The target is a glyoxalase/bleomycin resistance protein/dioxygenase superfamily protein from Bacteroidota, and the sequence used here may be one domain of it. The binder is a nanobody of 121 residues, numbered sequentially along the chain shown rather than by an antibody scheme.

Target sequence: MLQLNHLSLSVPDVAATKAVFEEFFGFTCKTIKGDNVIAVLRGEGNQCVVLTTQKQTEAYPKDFHFGFIVKTQSEVDDTYQKLAQAGFAGEAPRKIRDSYGFYFHIPGNILTEVSCPL

Starting nanobody: QVQLVESGGGLVQAGGSLRLSCAASGFTFSTYFMYWYRQAPGKEREWVAAISNDGSLTRYADSVKGRFTISRDNAKNTVYLQMNSLKPEDTAVYYCNVLLKNRAGKYEQYWGQGTQVTVSA

Computed backbone of the complex, before any changes:
């Protein structure tokens, strides 16, 4: 069975974005290339995130995002509080269709979601 | 076992500067974000600043942006808060803070005892 477990993101500040993934999402940086031009991160299981240095004139579409689905509302709230503590807080978690969650932006203004099913 | 010890607080005139330090022990300091909070009498503790494990990312509350600078020295297990252009509204006890995962995988906050900053008009 195919599982989506690999993501590559172009970001303006690889070191800052790497720090966010390590602190909040449980990733560990395994490889750094070119003085933080590329970082390869590993998460739970075989999850892989690659961060590459973005050109200044490139941006993702406004509604582009990725997310983390967690098991419970308590986990969503805990993650929100930790991100808020680090200055990433947007709107607090709320019901959104069939889920409970919130959105925020990581460095590079990339929209990110944390949610759990209802 | 986790210890955070703040120092450098005191009495200062408005417009003045102070540099706070927080010495950390009992955990692997260089792998975690560090935080500063403050609490004025009768008010809730409020977030002031955050710094990433290697110092590459810093964030500030709007009320202190442009006046305060958070930094760290991982060789000395110390985080700093340089406070410039101080206002009476900055009067508070300032706390160093870290979030660590416990053995159940849940984040727990650890706090120092705090250091008093008093800004006179």
């Amino acid at each position: 069975m195919l599982q989506l477990n690999h993501l590559s993101l172009s970001v303006p500040d690889v070191a800052a974005t790497k720090a966010v993934f390590e602190e909040f999402f449980g990733f560990t940086c395994k490889t750094i290339k070119g003085d933080n031009v590329i970082a390869v991160l590993r998460g739970e299981g075989n999850q892989c995130v690659v961060l590459t240095t973005q050109k200044q004139t490139e941006a993702y579409p406004k509604d582009f995002h990725f997310g983390f689905i967690v098991k419970t509302q308590s986990e969503v709230d805990d993650t929100y509080q930790k991100l808020a503590q680090a200055g990433f807080a947007g709107e607090a978690p709320r019901k959104i269709r069939d889920s409970y969650g919130f959105y925020f932006h990581i460095p590079g203004n990339i929209l990110t979601e944390v949610s759990c099913p209802l | 076992q986790v210890q955070l010890v703040e120092s450098g607080g005191g009495l200062v005139q408005a417009g003045g500067s102070l540099r706070l330090s927080c010495a950390a022990s009992g955990f692997t300091f260089s792998t975690y974000f560090m935080y500063w909070y403050r609490q004025a009498p009768g008010k809730e503790r409020e977030w002031v600043a955050a710094i990433s494990n290697d110092g590459s990312l810093t964030r500030y509350a709007d009320s202190v942006k442009g006046r305060f600078t958070i930094s760290r020295d991982n060789a000395k297990n110390t985080v700093y808060l340089q406070m410039n252009s101080l206002k009476p509204e900055d009067t508070a006890v300032y706390y160093c803070n870290v979030l660590l995962k416990n053995r159940a995988g849940k984040y727990e906050q650890y706090w120092g005892q705090g250091t008093q900053v008093t800004v006179s008009a």

In its modelled pose, the nanobody sits across two helical stretches of the target and the loop after the second. CDR1 places Phe33 against the target's Ala19, Glu23 and Phe24, with Tyr35 against Gln85 and Ala86. CDR2 lies along the small, greasy surface made by Ala15, Ala16, Ala86 and Phe88: Ser56 reaches the first of these, Leu57 the second and the last, and Arg59 the last two. CDR3 covers the second helix, where Asn97 and Gln109 hydrogen-bond to Gln85, while Leu99 and Tyr107 rest on Lys82. Framework residues Tyr37 and Trp47 also contact Gln85.

All the structures and binding effects described here are computed estimates, and only experiments could confirm them. Each round changes one or two nanobody residues in the incumbent, the best design so far.

### Round 1: Q109N

The change shortens a CDR3 side chain facing the target's second helix. The variant is more likely to bind, by the model, and becomes the incumbent. Gln109 hydrogen-bonds to the target's Gln85, and Asn109 does the same. Both side chains end in the same amide group, so the chemistry is conserved and only the length differs. The listed contacts don't show why the shorter one scores better.

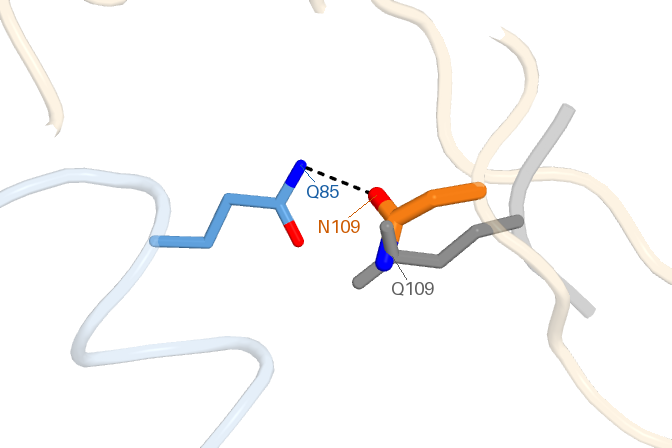
Close-up of Q109N, with the old side chain in gray, the new one in orange and the target's Gln85 in blue. Here and below, any dashes link polar atoms that lie close in one sampled model; only those that persist from model to model count as bonds in the text.

### Round 2: S56A/Y107R

One change is in CDR2, beside the start of the target's first helix; the other is in CDR3, over the second. Together they make predicted binding stronger, and both are carried forward. Ser56 hydrogen-bonds to the backbone of the target's Ala15 and packs against that residue; Ala56 keeps only the packing. Tyr107 rests on Lys82, and Arg107 still does, now with a salt bridge to Asp78 but also a positive charge close to the lysine's own. A small nonpolar residue plausibly suits the alanine surface near position 56, but this round can't divide the credit.

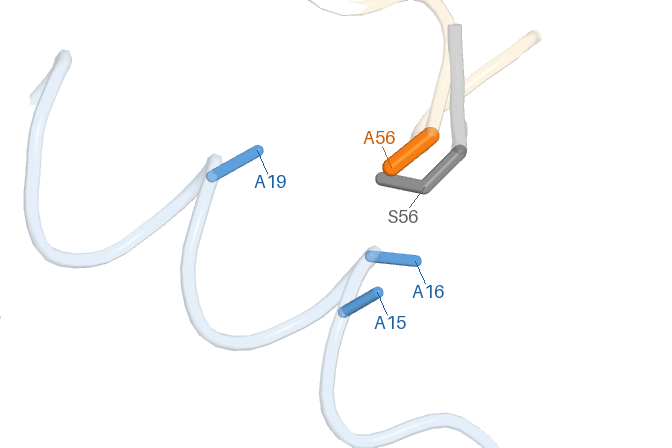
Close-up of S56A beside the target's Ala15, Ala16 and Ala19.

### Round 3: N109I

Here the CDR3 asparagine from round 1 gives way to a branched hydrocarbon side chain. The modelled interface deteriorates sharply, and the incumbent stays. Asn109 hydrogen-bonds to the target's Gln85, whereas Ile109 hardly makes contact with it. Arg107 also trades its salt bridge with Asp78 for one with Glu23. The likely cost is at Gln85: isoleucine's side chain cannot hydrogen-bond, so the glutamine's polar group loses a partner.

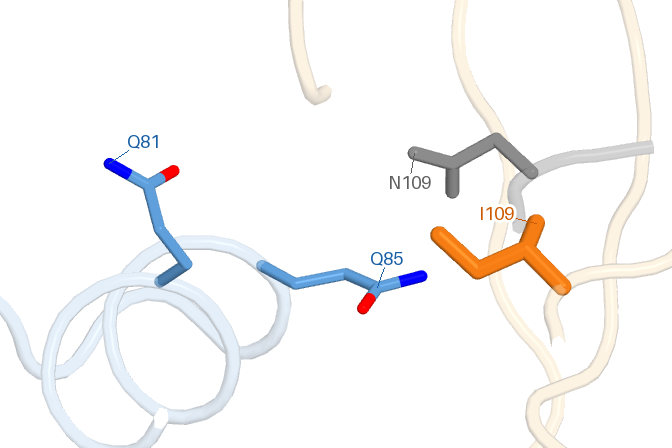
Close-up of N109I with the target's Gln81 and Gln85.

### Round 4: F33Y/Y35H

Both changes fall in CDR1, one adding a hydroxyl to an aromatic ring and the other swapping a large ring for a smaller, more polar one. The pair is much less likely to bind, by the model, and is dropped. In the incumbent, Phe33 packs against the target's Glu23, Phe24 and Ala86, and Tyr35 against Gln85 and Ala86. For the variant, the model settles on no reliable placement, so there are no new contacts to compare. Added polarity in a greasy contact area may be part of the problem, but either change could be responsible.

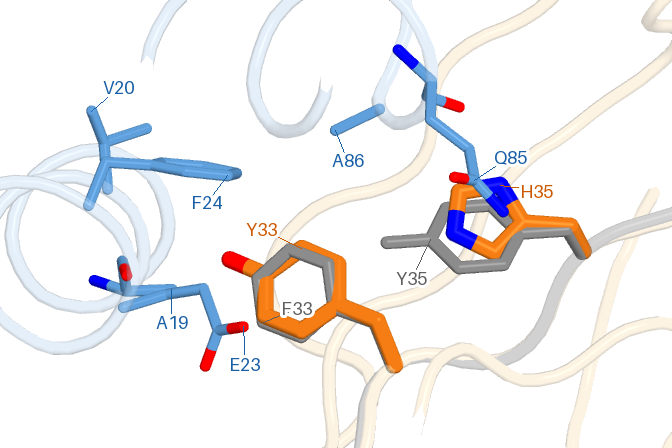
Close-up of F33Y and Y35H, laid onto the earlier design's pose, near the target's Ala19, Val20, Glu23, Phe24, Gln85 and Ala86.

### Round 5: S52Q/L99V

This round lengthens a CDR2 side chain near the first helix and trims a CDR3 hydrophobic over the second. Predicted binding is far weaker, and neither change is kept. Ser52 sits at the edge of the target's Ala19 with little real contact, while Leu99 packs on Gln85. The variant's pose is too uncertain to read. The bulk of glutamine at a tight spot, or the reach lost with valine, could each contribute; the round does not separate them.

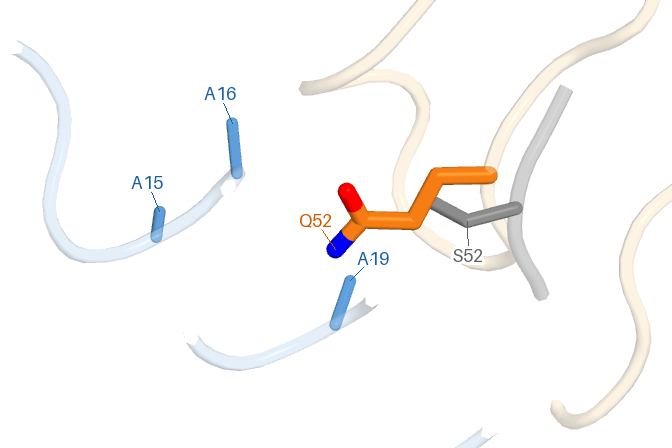
Close-up of S52Q with the target's Ala15, Ala16 and Ala19.

### Round 6: A56P/N109T

A rigid proline enters CDR2 where round 2 placed alanine, and threonine replaces the CDR3 asparagine. The modelled interface is much poorer, and the incumbent stands. Pro56 still packs on the target's Ala15, as Ala56 does. Thr109, however, holds no steady contact, where Asn109 hydrogen-bonds to Gln85. Asn97 loses its hydrogen bond to that same glutamine, although Tyr37 gains one. The weakened hold on Gln85 is the more visible loss, but proline's stiffness may also matter.

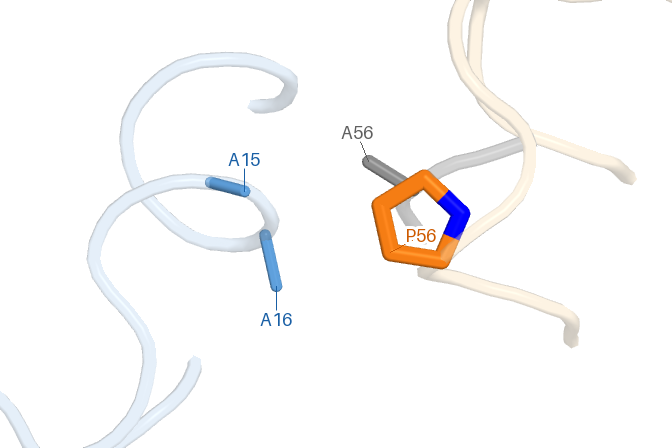
Close-up of A56P against the target's Ala15 and Ala16.

### Round 7: L57I

The change moves a branch in a CDR2 hydrophobic side chain without altering its size or polarity. Even so, the variant is far less likely to bind, by the model, and is set aside. Leu57 packs on the target's Ala16 and Phe88, and Ile57 packs on the same two residues. The differences appear elsewhere: Asn97 loses its hydrogen bond to Gln85, Leu99 its packing there, and Arg107 its salt bridge with Asp78. Since only the side chain's shape changes, a poorer fit that shifts the rest of the interface is a reasonable inference.

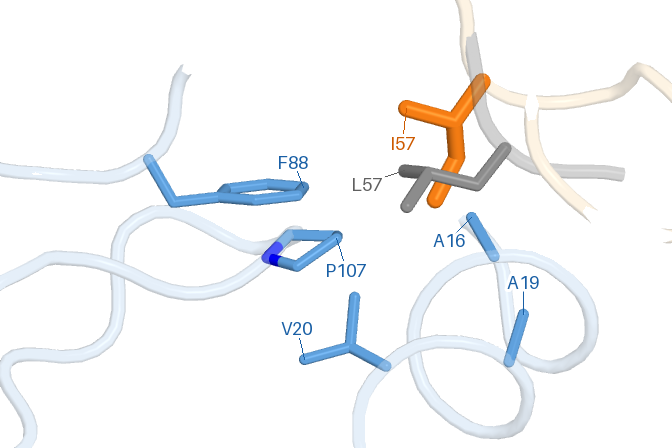
Close-up of L57I with the target's Ala16, Ala19, Val20, Phe88 and Pro107.

### Round 8: D54S

A negatively charged CDR2 residue becomes a small, neutral one. Predicted binding is weaker, though not drastically, and the aspartate remains. Asp54 has only marginal contact with the target's Lys18; Ser54 hydrogen-bonds to Glu23 instead, and Leu57 shifts its packing from Ala16 to Val20. A gained hydrogen bond thus comes with a worse result. One possible reason is the loss of a negative charge near the lysine.

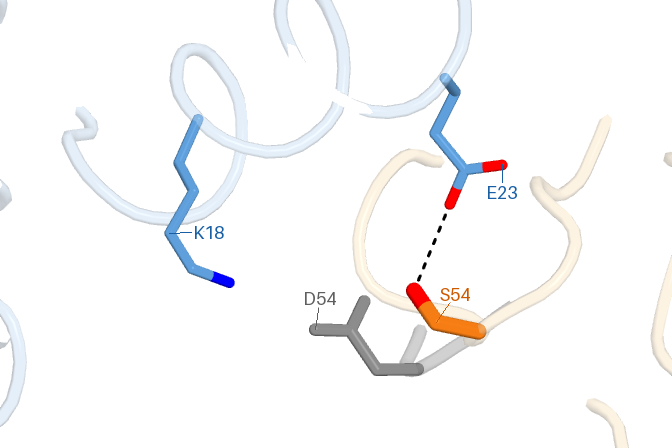
Close-up of D54S with the target's Lys18 and Glu23.

### Round 9: F33S/R59Y

The CDR1 phenylalanine shrinks to serine while the CDR2 arginine becomes an aromatic residue. The modelled interface deteriorates severely, and the incumbent is unchanged. Phe33 packs on the target's Glu23, Phe24 and Ala86. Arg59 packs on Ala86 and Phe88, and its side chain hydrogen-bonds to the backbone of Gly87. The variant yields no dependable pose. Serine removes the whole aromatic surface and tyrosine removes a positive charge, and the two effects can't be told apart here.

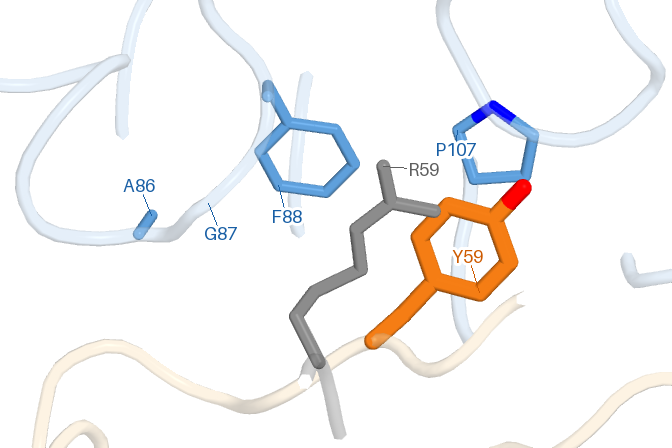
Close-up of R59Y with the target's Ala86, Gly87, Phe88 and Pro107.

### Round 10: R59K

This change keeps the positive charge at position 59 but swaps the arginine head group for a simple amine. The variant is less likely to bind, by the model, and arginine stays. Lys59 still packs on the target's Ala86 and Phe88, and now on Gly87, but the hydrogen bond to the Gly87 backbone is gone. So is the salt bridge between Arg107 and Asp78. Charge and packing alone therefore seem not to replace what arginine offers.

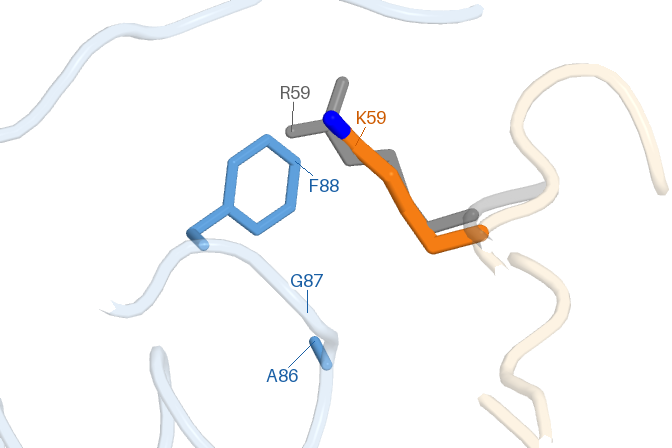
Close-up of R59K with the target's Ala86, Gly87 and Phe88.

### Round 11: F33K/L99M

A lysine replaces the CDR1 phenylalanine, and a flexible methionine replaces the CDR3 leucine. Predicted binding drops steeply, and both changes are discarded. Phe33 packs on the target's Glu23, Phe24 and Ala86, and Leu99 on Gln85; the variant has no trustworthy pose to set against this. Losing the aromatic ring is a plausible cause, but this pair alone leaves the part played by methionine open.

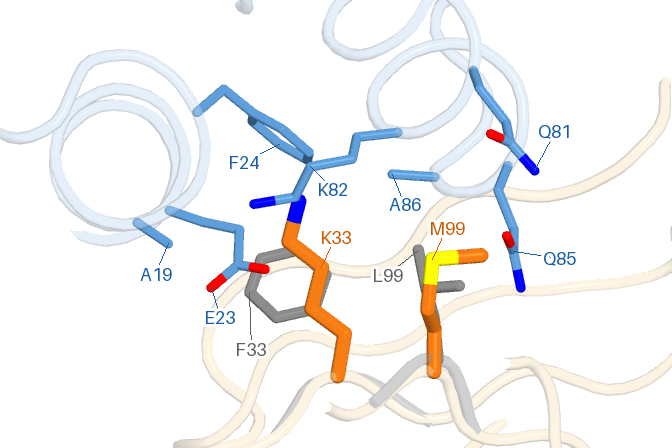
Close-up of L99M and F33K, laid onto the earlier design's pose, near the target's Ala19, Glu23, Phe24, Gln81, Lys82, Gln85 and Ala86.

### Round 12: R59L

Position 59 now receives a hydrophobic side chain with no charge. The modelled interface becomes far worse, and arginine is retained. Arg59 combines packing on the target's Ala86 and Phe88 with a hydrogen bond to the Gly87 backbone. With Leu59 the model finds no convincing pose. Leucine could in principle pack on greasy neighbors, but it cannot make the polar contact, which probably counts against it.

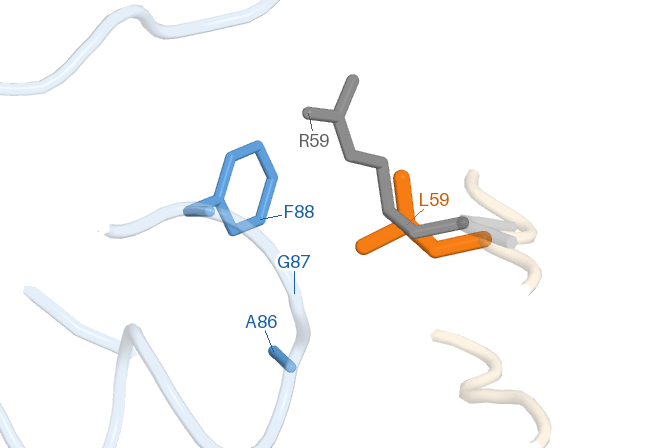
Close-up of R59L with the target's Ala86, Gly87 and Phe88.

### Round 13: R107Y

This reverses one half of round 2 while leaving Ala56 in place. Predicted binding is essentially unchanged, so the incumbent keeps Arg107. The arginine has a salt bridge with the target's Asp78 but sits near the like charge of Lys82; Tyr107 packs on Lys82 and hydrogen-bonds to it. The arginine's gain and its penalty may roughly cancel. The result also suggests that S56A accounts for most of the predicted gain in round 2.

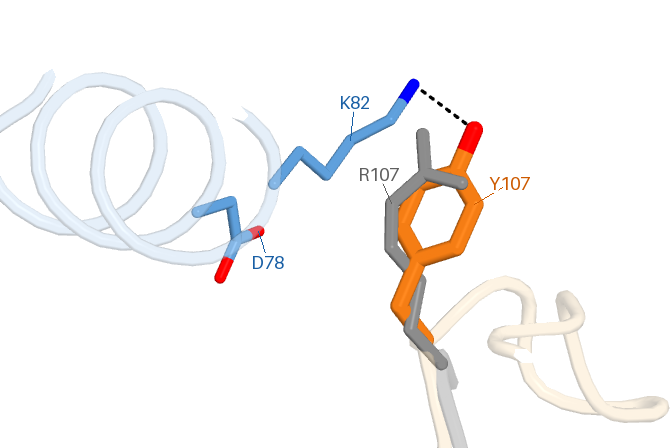
Close-up of R107Y with the target's Asp78 and Lys82.

### Round 14: R59A

Here the CDR2 arginine is cut back to a methyl group. The variant is much less likely to bind, by the model, and is not adopted. The incumbent's packing on the target's Ala86 and Phe88, and its hydrogen bond to the Gly87 backbone, have no counterpart that can be read, because the pose is unreliable. Alanine has neither the length nor the polar group to supply them.

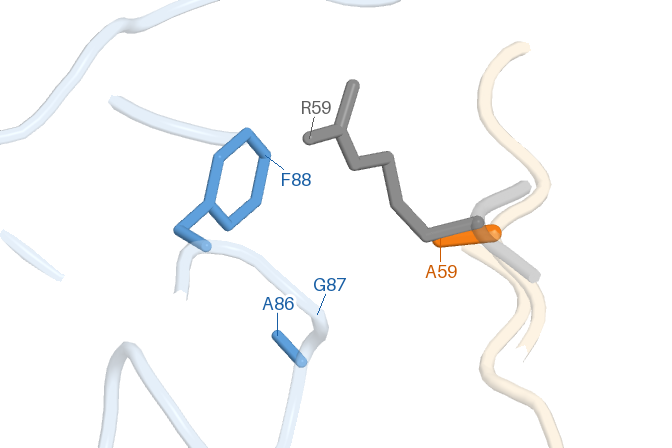
Close-up of R59A with the target's Ala86, Gly87 and Phe88.

### Round 15: Y32N

A large CDR1 aromatic becomes a small polar residue, next door to Phe33. The modelled interface improves, and Asn32 joins the incumbent. Neither Tyr32 nor Asn32 keeps any steady contact with the target, so the contacts do not explain the gain. An indirect effect on the loop is possible, but nothing here demonstrates it.

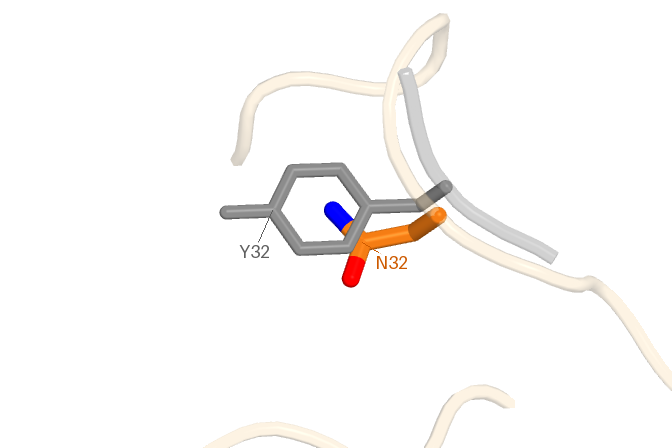
Close-up of Y32N, where no target residue is close enough to be drawn.

### Round 16: F33K

The lysine of round 11 returns at position 33, this time with Leu99 untouched. Predicted binding is again far weaker, and phenylalanine stays. Phe33 packs on the target's Glu23, Phe24 and Ala86, while the variant gives no pose worth interpreting. A positive charge near Glu23 might look attractive, but it evidently does not make up for the lost aromatic ring. This change alone is enough to do the damage, which leaves L99M in round 11 unjudged.

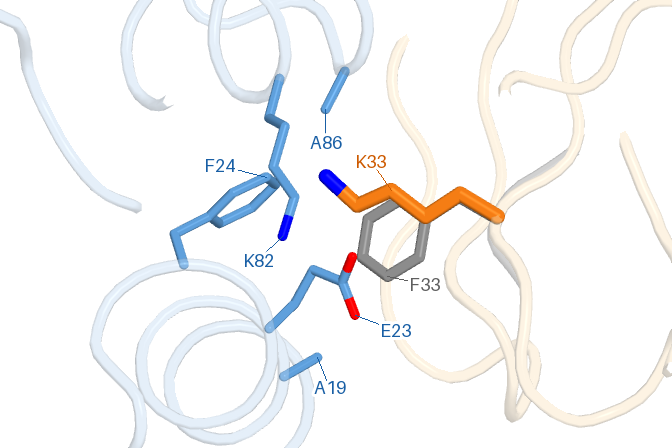
Close-up of F33K, laid onto the earlier design's pose, near the target's Ala19, Glu23, Phe24, Lys82 and Ala86.

### The final design

The overall best is the incumbent after Y32N, which carries Y32N/S56A/Y107R/Q109N relative to the start. By the model it is far more likely to bind than the starting nanobody, and its predicted pose is confident.

Final nanobody: QVQLVESGGGLVQAGGSLRLSCAASGFTFSTNFMYWYRQAPGKEREWVAAISNDGALTRYADSVKGRFTISRDNAKNTVYLQMNSLKPEDTAVYYCNVLLKNRAGKRENYWGQGTQVTVSA

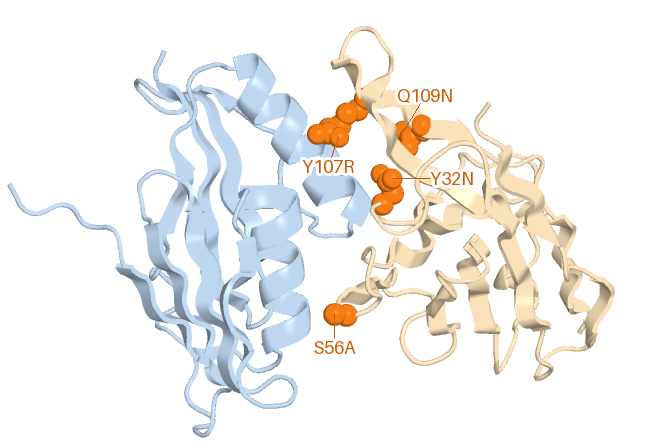
The whole final complex, with the target in pale blue, the binder in pale orange and the side chains that differ from the start as orange spheres.

### What this target wants from a binder

The predictions favor a binder that joins greasy packing on the first helix to polar contacts around Gln85 and Gly87. Position 33 calls for phenylalanine, set against Glu23, Phe24 and Ala86: lysine alone is heavily penalized, and tyrosine and serine fail only in pairs, so the case against them is less certain. Position 57 favors leucine over even its close relative isoleucine, against Ala16 and Phe88.

Position 59 wants arginine, which packs on Ala86 and Phe88 while reaching the Gly87 backbone. Lysine is a poorer substitute, and leucine and alanine are much worse. Position 109 wants a side-chain amide for Gln85, with asparagine preferred to glutamine; isoleucine should be avoided, and threonine looks doubtful, though it was tried only alongside proline.

At position 56, small alanine appears to suit Ala15 better than serine, while proline remains a suspect rather than a proven fault. Position 107 tolerates either arginine or tyrosine beside Lys82 and Asp78. Aspartate is preferred to serine at position 54, and asparagine to tyrosine at position 32, although the contacts explain neither preference well. Leu99 is best left alone for now, since its replacements were tested only in pairs. Asn97 and Trp47 also hold Gln85 in the final model, but neither was varied, so their importance is still an open question.